# Mutating a minibinder along the edge strand of a PqqD family protein

A valine on an exposed β-strand sits at the centre of this site on a PqqD family protein from a Myxococcales bacterium, offering a binder both its backbone and its nonpolar side chain.

Target sequence: MPQPERFALHSHARFRVIDGEGVFVLQESGEVLVVNRVAAAVVAGVREGASRAELVSRLVTRFDVEHARASQDVDALLQDLVAAGALVPTPDTSGSDR

Starting minibinder, 81 residues: NYYEIRYRLKYLDDDFGTSPAAEADITLQFEEDDDGDLTLIGVDVDFVKVDVDMDKFKEIVKKVIKLLIEFIKENFKDFLQ

Predicted complex (target, then binder):
Amino acid sequence: MPQPERFALHSHARFRVIDGEGVFVLQESGEVLVVNRVAAAVVAGVREGASRAELVSRLVTRFDVEHARASQDVDALLQDLVAAGALVPTPDTSGSDR
Amino acid sequence: NYYEIRYRLKYLDDDFGTSPAAEADITLQFEEDDDGDLTLIGVDVDFVKVDVDMDKFKEIVKKVIKLLIEFIKENFKDFLQ
């Protein structure tokens, strides 16, 4: 299965940052996901229209994480958030196309 | 009217937040007492799994409860119309 490159917040999910941590409220499942500062920064980038590759690059620079590790963790995070109903993959349409 | 709303909180604190380090069941109990005003009358927290500092997790749970109350009060009336 090809790796999705762009994502958006699910229409039925709510997301807030509280003291640097990210909080998803998933209305359909009744789940609340609390993610750490690094994951919250990734999600903020998603909401700004950043691609998966851009998110990985930003993490490497901002958090001084080795690229292969950052790529692996971003992919795992995005997949988990899609599976939980927090994010949805979107077509390869970037927010920079405005 | 009496309303009970349940949430499962999953705290994903490892690396990039991919696996739960703590989980709790949160139950919020509301009473609608006049023209649709909700009053919180109960909060129940059941700590299911806590593989992190308990005081830290309790603080997270408190912040989440506050957020959930705000969401319910803002959105609940939209569904009751």

All structures and binding outcomes here were predicted, and none was checked by experiment.

The binder's first strand and the following loop paired with target G30, V32 and V34, while binder L9 lay against both valines. Its first helix covered the neighbouring sheet, including target I18, V23 and V25, and its F16 reached the target's helices. Each variant was built on the best design so far, the parent. Mutations always refer to the binder.

## D34E/I60L/I69V

Computationally, D34E/I60L/I69V bound comparably to the parent, which was retained. Binder positions 34 and 69 had no steady target contact before or after. In the first helix, L60 covered target V34 as isoleucine had, consistent with a conservative exchange.

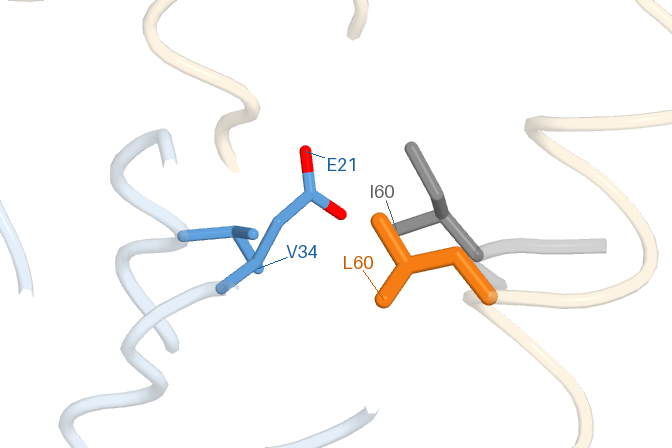
I60L near target E21 and V34, with the old side chain gray, the new one orange and target residues blue. Dashes in these pictures mark polar contacts in a single prediction; the text follows the consensus of the predictions, so the two can differ.

## Y7R/L9F/D13E/F16L

Y7R/L9F/D13E/F16L reduced predicted affinity and was dropped. On the strand, R7 added a hydrogen bond to target Q27, and F9 still lay on target V32 and V34. In the loop, E13 remained peripheral, while L16 kept target D73 but exchanged V38 and L59 for L77. The contacts singled out no culprit.

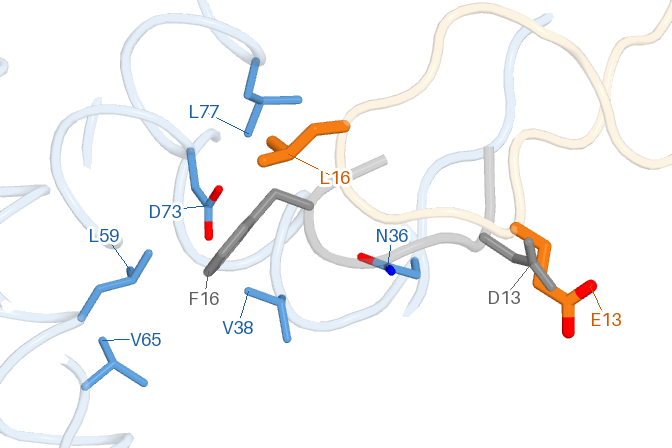
F16L and D13E with target N36, V38, L59, V65, D73 and L77.

## R6Q/Y7E/L9F

Modelling R6Q/Y7E/L9F suggested much poorer binding, so the parent stayed. All three strand positions kept their partners, leaving the drop unexplained by contacts. A carboxylate may suit target G30 and V32 poorly, or phenylalanine may crowd the valines, but neither was tested alone.

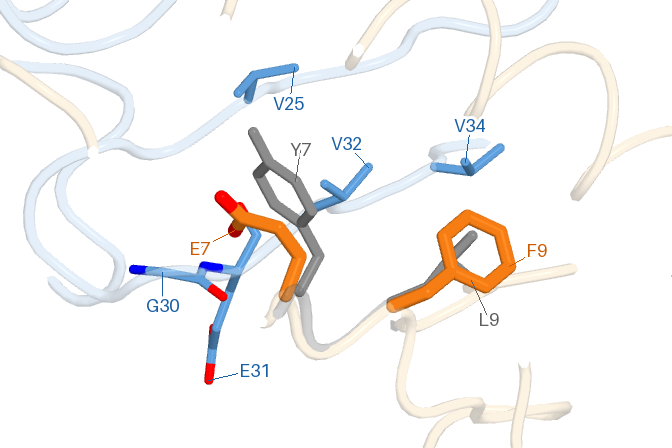
Y7E and L9F beside target V25, G30, E31, V32 and V34.

## R8Q/D14S/F16L

For R8Q/D14S/F16L, predicted binding moved neither up nor down, and the variant was not kept. Q8 preserved the pairing with target G30 and V32, as expected for bonds made by the main chain. S14 gained a backbone hydrogen bond to target N36, and L16 kept phenylalanine's partners while adding target A39.

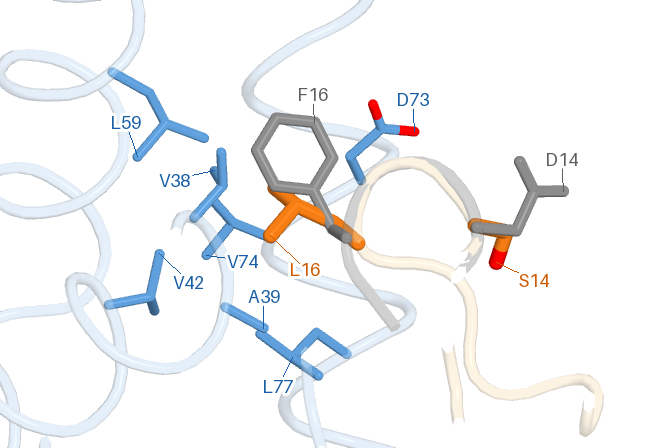
F16L and D14S with target V38, A39, V42, L59, D73, V74 and L77.

## R6N/F16L/K63F/L67N

I'd call R6N/F16L/K63F/L67N a heavy loss in predicted binding, and it was discarded. N6 stayed marginal, but the pose shifted and L16 lost steady contact. In the helix, F63 gave up the salt bridge to target D19, and N67 retained target I18 but left R16 and V23. An amide on that largely nonpolar patch may have contributed.

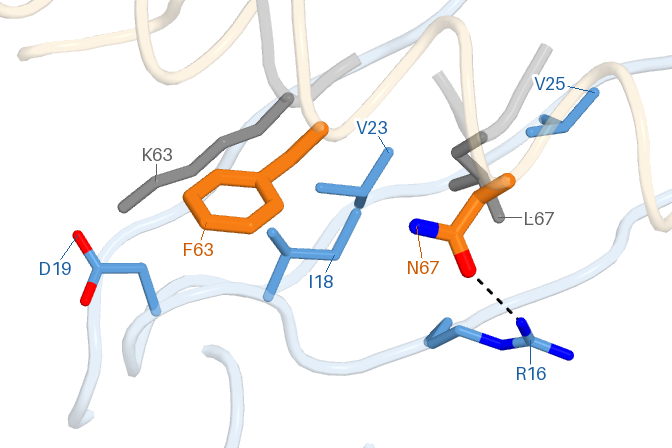
L67N and K63F against target R16, I18, D19, V23 and V25.

## D13P

The binder carrying D13P bound better computationally and became the parent. Aspartate had only grazed target N36, whereas P13 made a backbone hydrogen bond to it. Binder F16 also gained target L33, V35 and L77. Proline restricts the backbone, so I suspect it held the loop in a shape suited to both interactions.

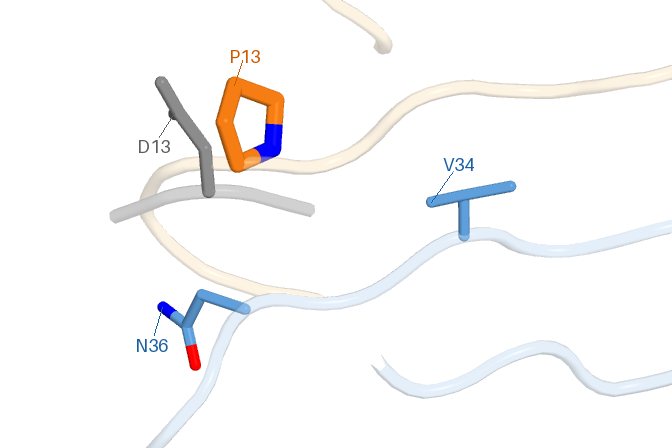
D13P next to target V34 and N36.

## D14I

D14I lowered modelled affinity and was rejected. In the new parent, D14 made a backbone hydrogen bond to target N36. Isoleucine instead leaned on target N36, A39 and L77, while P13 lost its hydrogen bond and F16 left target L33 and V35. The branched side chain probably bought its packing by rearranging the loop.

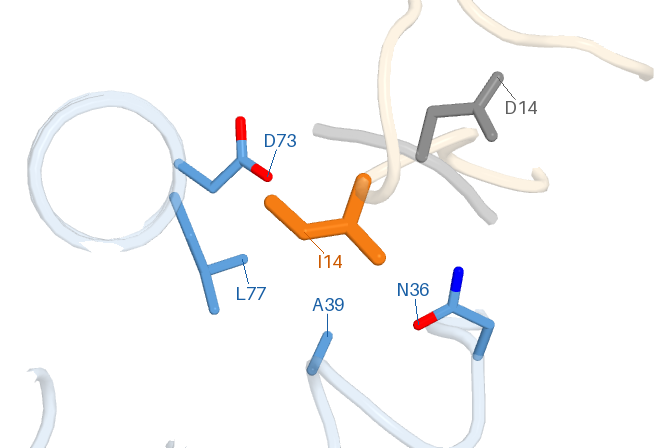
D14I with target N36, A39, D73 and L77, the old binder overlaid on the new pose.

## F16N/G17I/I60M/F79I

Predictions for F16N/G17I/I60M/F79I suggested essentially unchanged binding, and the parent stood. N16 abandoned the whole patch formed by target L33, V35, L77, D80, L81 and A84. However, I17 settled on target D80 and L81, and binder D15 gained hydrogen bonds to target N36, perhaps compensating. M60 still covered target V34, while I79 largely withdrew from target Q27.

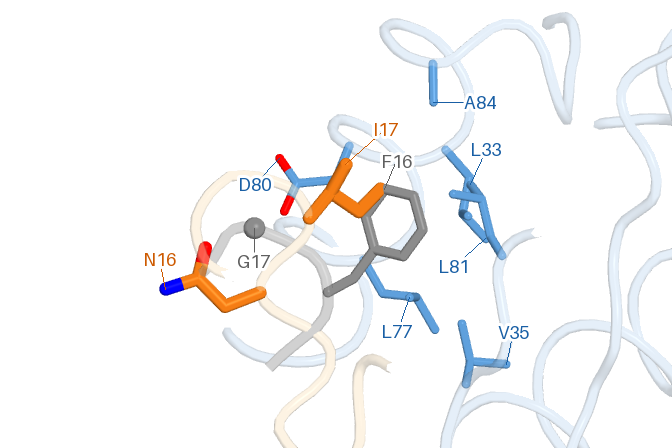
F16N and G17I near target L33, V35, L77, D80, L81 and A84.

## L12Y/I60L/F71Y/D78A

With L12Y/I60L/F71Y/D78A, predicted binding went up, giving a new parent. Y12 extended the backbone pairing from target V34 to N36. In the helix, Y71 stayed on target R14 and V25 and hydrogen-bonded to Q27, while binder E74 gained a salt bridge to target R14. L60 remained on target V34, and position 78 stayed clear of the interface. The added polar interactions could explain the gain, though no mutation was isolated.

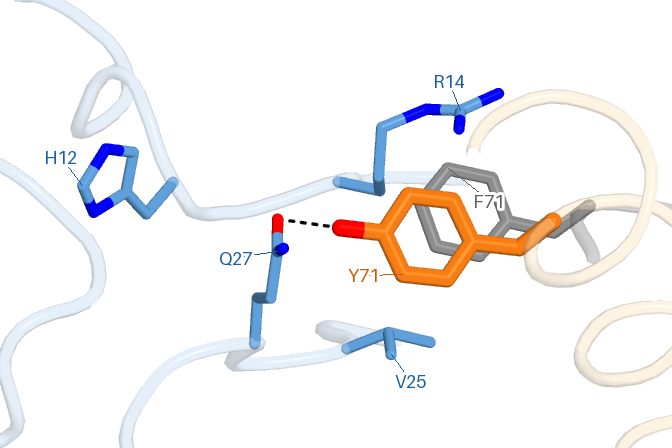
F71Y with target H12, R14, V25 and Q27.

## Y11H/Y12R/D14P

I'd rate Y11H/Y12R/D14P far below the parent in predicted binding, and it was not carried forward. H11 kept the hydrogen bond to target E21 but no longer packed against it. R12 paired only with target V34, and both P13 and the new P14 lacked the parent's bonds to target N36. The loop appeared to have lost its hold on the strand's end.

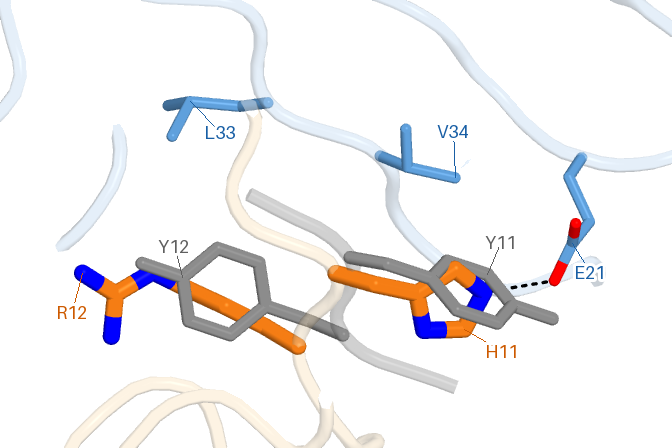
Y12R and Y11H beside target E21, L33 and V34.

## D14N/L68F/N75K

Computationally, D14N/L68F/N75K bound less well than the parent and was set aside. N14 kept the backbone bond to target N36, and F68 covered target V25 and V32 as leucine had. K75 brought a positive charge close to target R14, and the salt bridge from binder E74 disappeared. Repulsion is plausible, although crowding by F68 cannot be excluded.

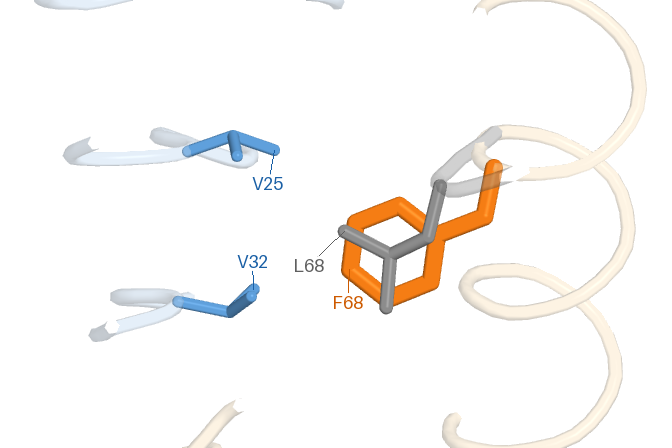
L68F over target V25 and V32.

## L67A/E74K/N75F

L67A/E74K/N75F was neutral for predicted affinity, leaving the parent in place. A67 kept target R16 but lost V23, K74 made no steady contact, and F75 only brushed target Q27. Neither full leucine packing at 67 nor the bridge to target R14 seemed essential in this combination.

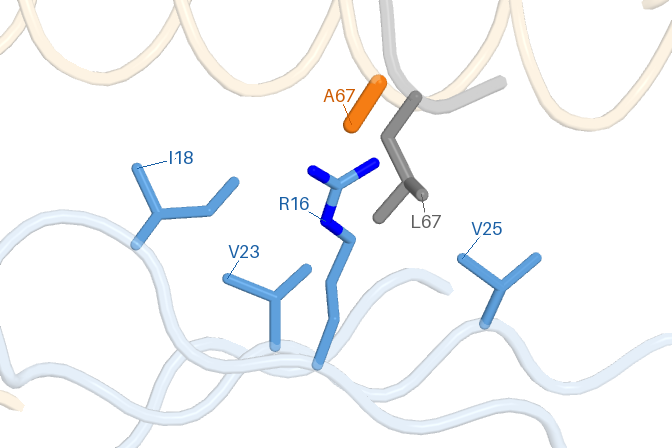
L67A near target R16, I18, V23 and V25.

## K63E

Modelling K63E suggested little change in binding, and lysine was retained. Glutamate lost the salt bridge to target D19 but still rested on target I18. That ion pair was probably worth little, as is common when water competes for both charges.

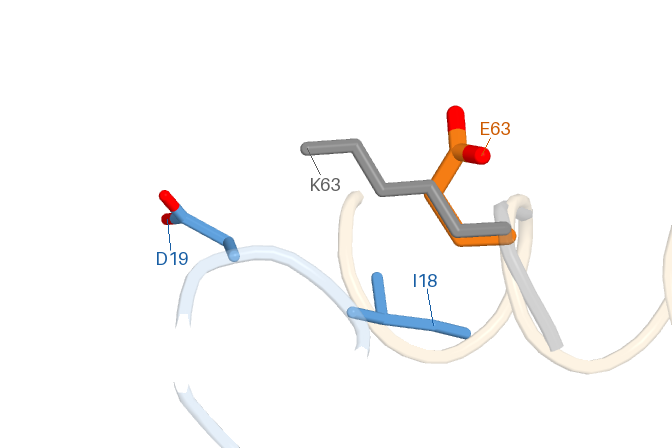
K63E beside target I18 and D19.

## L9R

For L9R, predicted binding fell sharply, and the mutation was rejected. Leucine had covered target V32 and V34, but with arginine the complex could not be modelled with confidence. The likely reason is the cost of burying a charge against two valines in the middle of the paired strand.

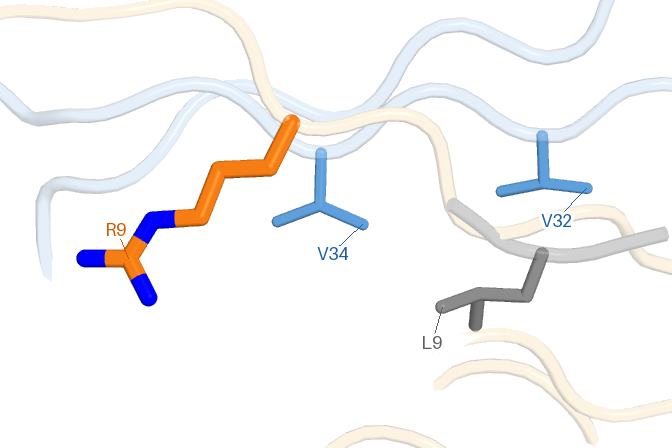
L9R at target V32 and V34, the variant overlaid on the parent's pose.

## R6P/Y7F/N75D

I'd call R6P/Y7F/N75D a winner for predicted binding, and it became the parent. P6 stayed marginal, F7 kept target G30 and V32, and D75 only grazed target R14. Binder F79 gained target V25, while Y71 lost its bond to target Q27. These small shifts did not clearly explain the gain, though a stiffer strand entry or an acid near the arginine might have helped.

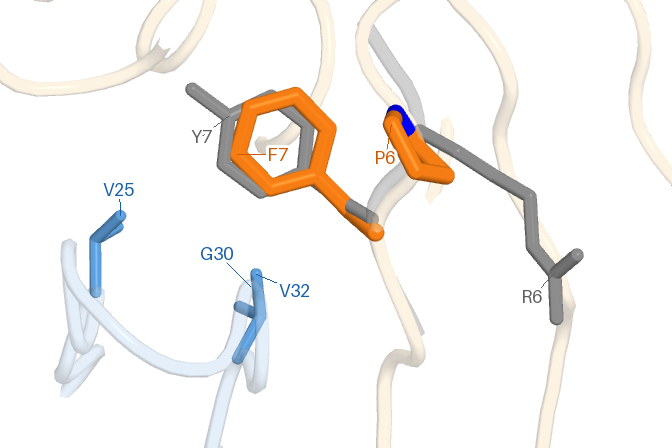
Y7F and R6P with target V25, G30 and V32.

## Y11W/Y12N/K63Q

The binder carrying Y11W/Y12N/K63Q bound far worse computationally and was dropped. W11 preserved tyrosine's contacts with target E21 and V34, and Q63 replaced the salt bridge to target D19 with a hydrogen bond. N12, however, lost its backbone pairing with target V34 and N36, and P13 and D14 also released that asparagine. Loop disruption again seemed likely, although positions 11 and 12 changed together.

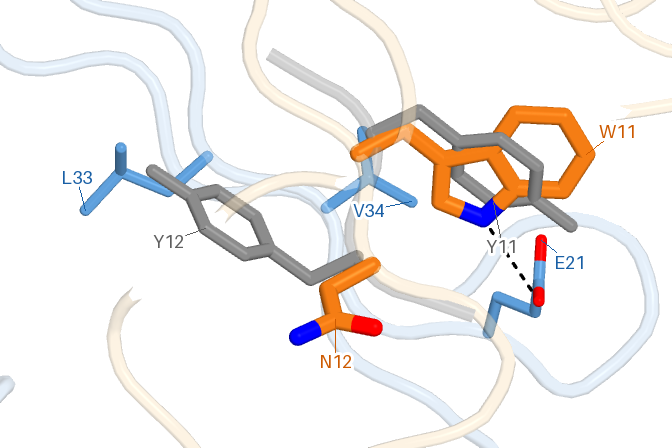
Y11W and Y12N near target E21, L33 and V34.

## L9R/D15S/E74T

L9R/D15S/E74T greatly reduced predicted affinity and was not kept. R9 left target V34 and scarcely reached V32, S15 only brushed target N36, and T74 lost the bridge to target R14. Binder Y12 also lost its bond to target N36. Given its effect alone, L9R was probably the main cause.

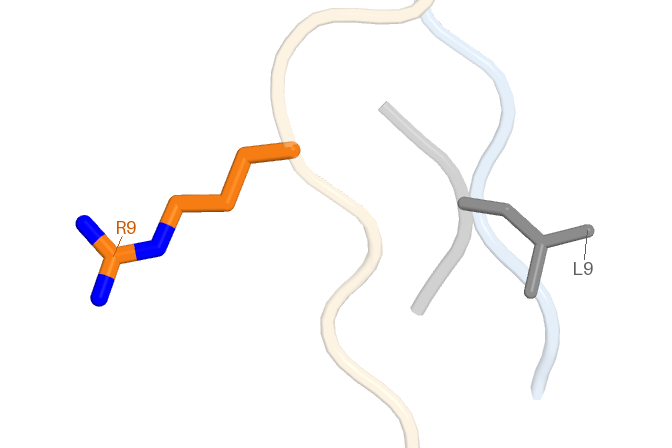
L9R with the old binder overlaid on the new pose and no target residue close enough to draw.

## What this target wants from a binder

The best design carried R6P/Y7F/L12Y/D13P/I60L/F71Y/N75D/D78A. It had a confidently modelled interface and was predicted to bind far better than the starting binder.

Final sequence: NYYEIPFRLKYYPDDFGTSPAAEADITLQFEEDDDGDLTLIGVDVDFVKVDVDMDKFKELVKKVIKLLIEYIKEDFKAFLQ

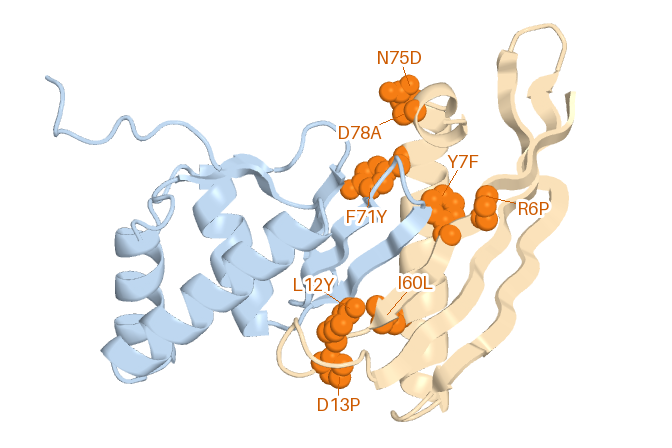
The final complex, with the target pale blue, the binder pale orange and side chains changed from the start as orange spheres.

The predictions favor unbroken backbone pairing from binder positions 8, 10 and 12 along target G30, V32, V34 and N36. Over the valines, they favor leucine at 9 and an aromatic at 7. In the loop, proline at 13 was the only isolated gain, and the best design combined it with tyrosines at 11 and 12 and aspartate at 14. F16 covered the patch around target L33, V35 and L77, but was replaceable in a variant that also carried I17.

On the helical side, the favored design placed leucines at 60, 67 and 68 and aromatics at 71 and 79 over the target's sheet, with acids near target R14 and R16. The salt bridges from binder 63 and 74 appeared dispensable.

The models argue most directly against arginine at 9 and isoleucine at 14, and more broadly against loop changes that release target N36. Charge at 7, phenylalanine at 9 or 68, asparagine at 67 and lysine at 75 also deserve caution, though each appeared only alongside other mutations.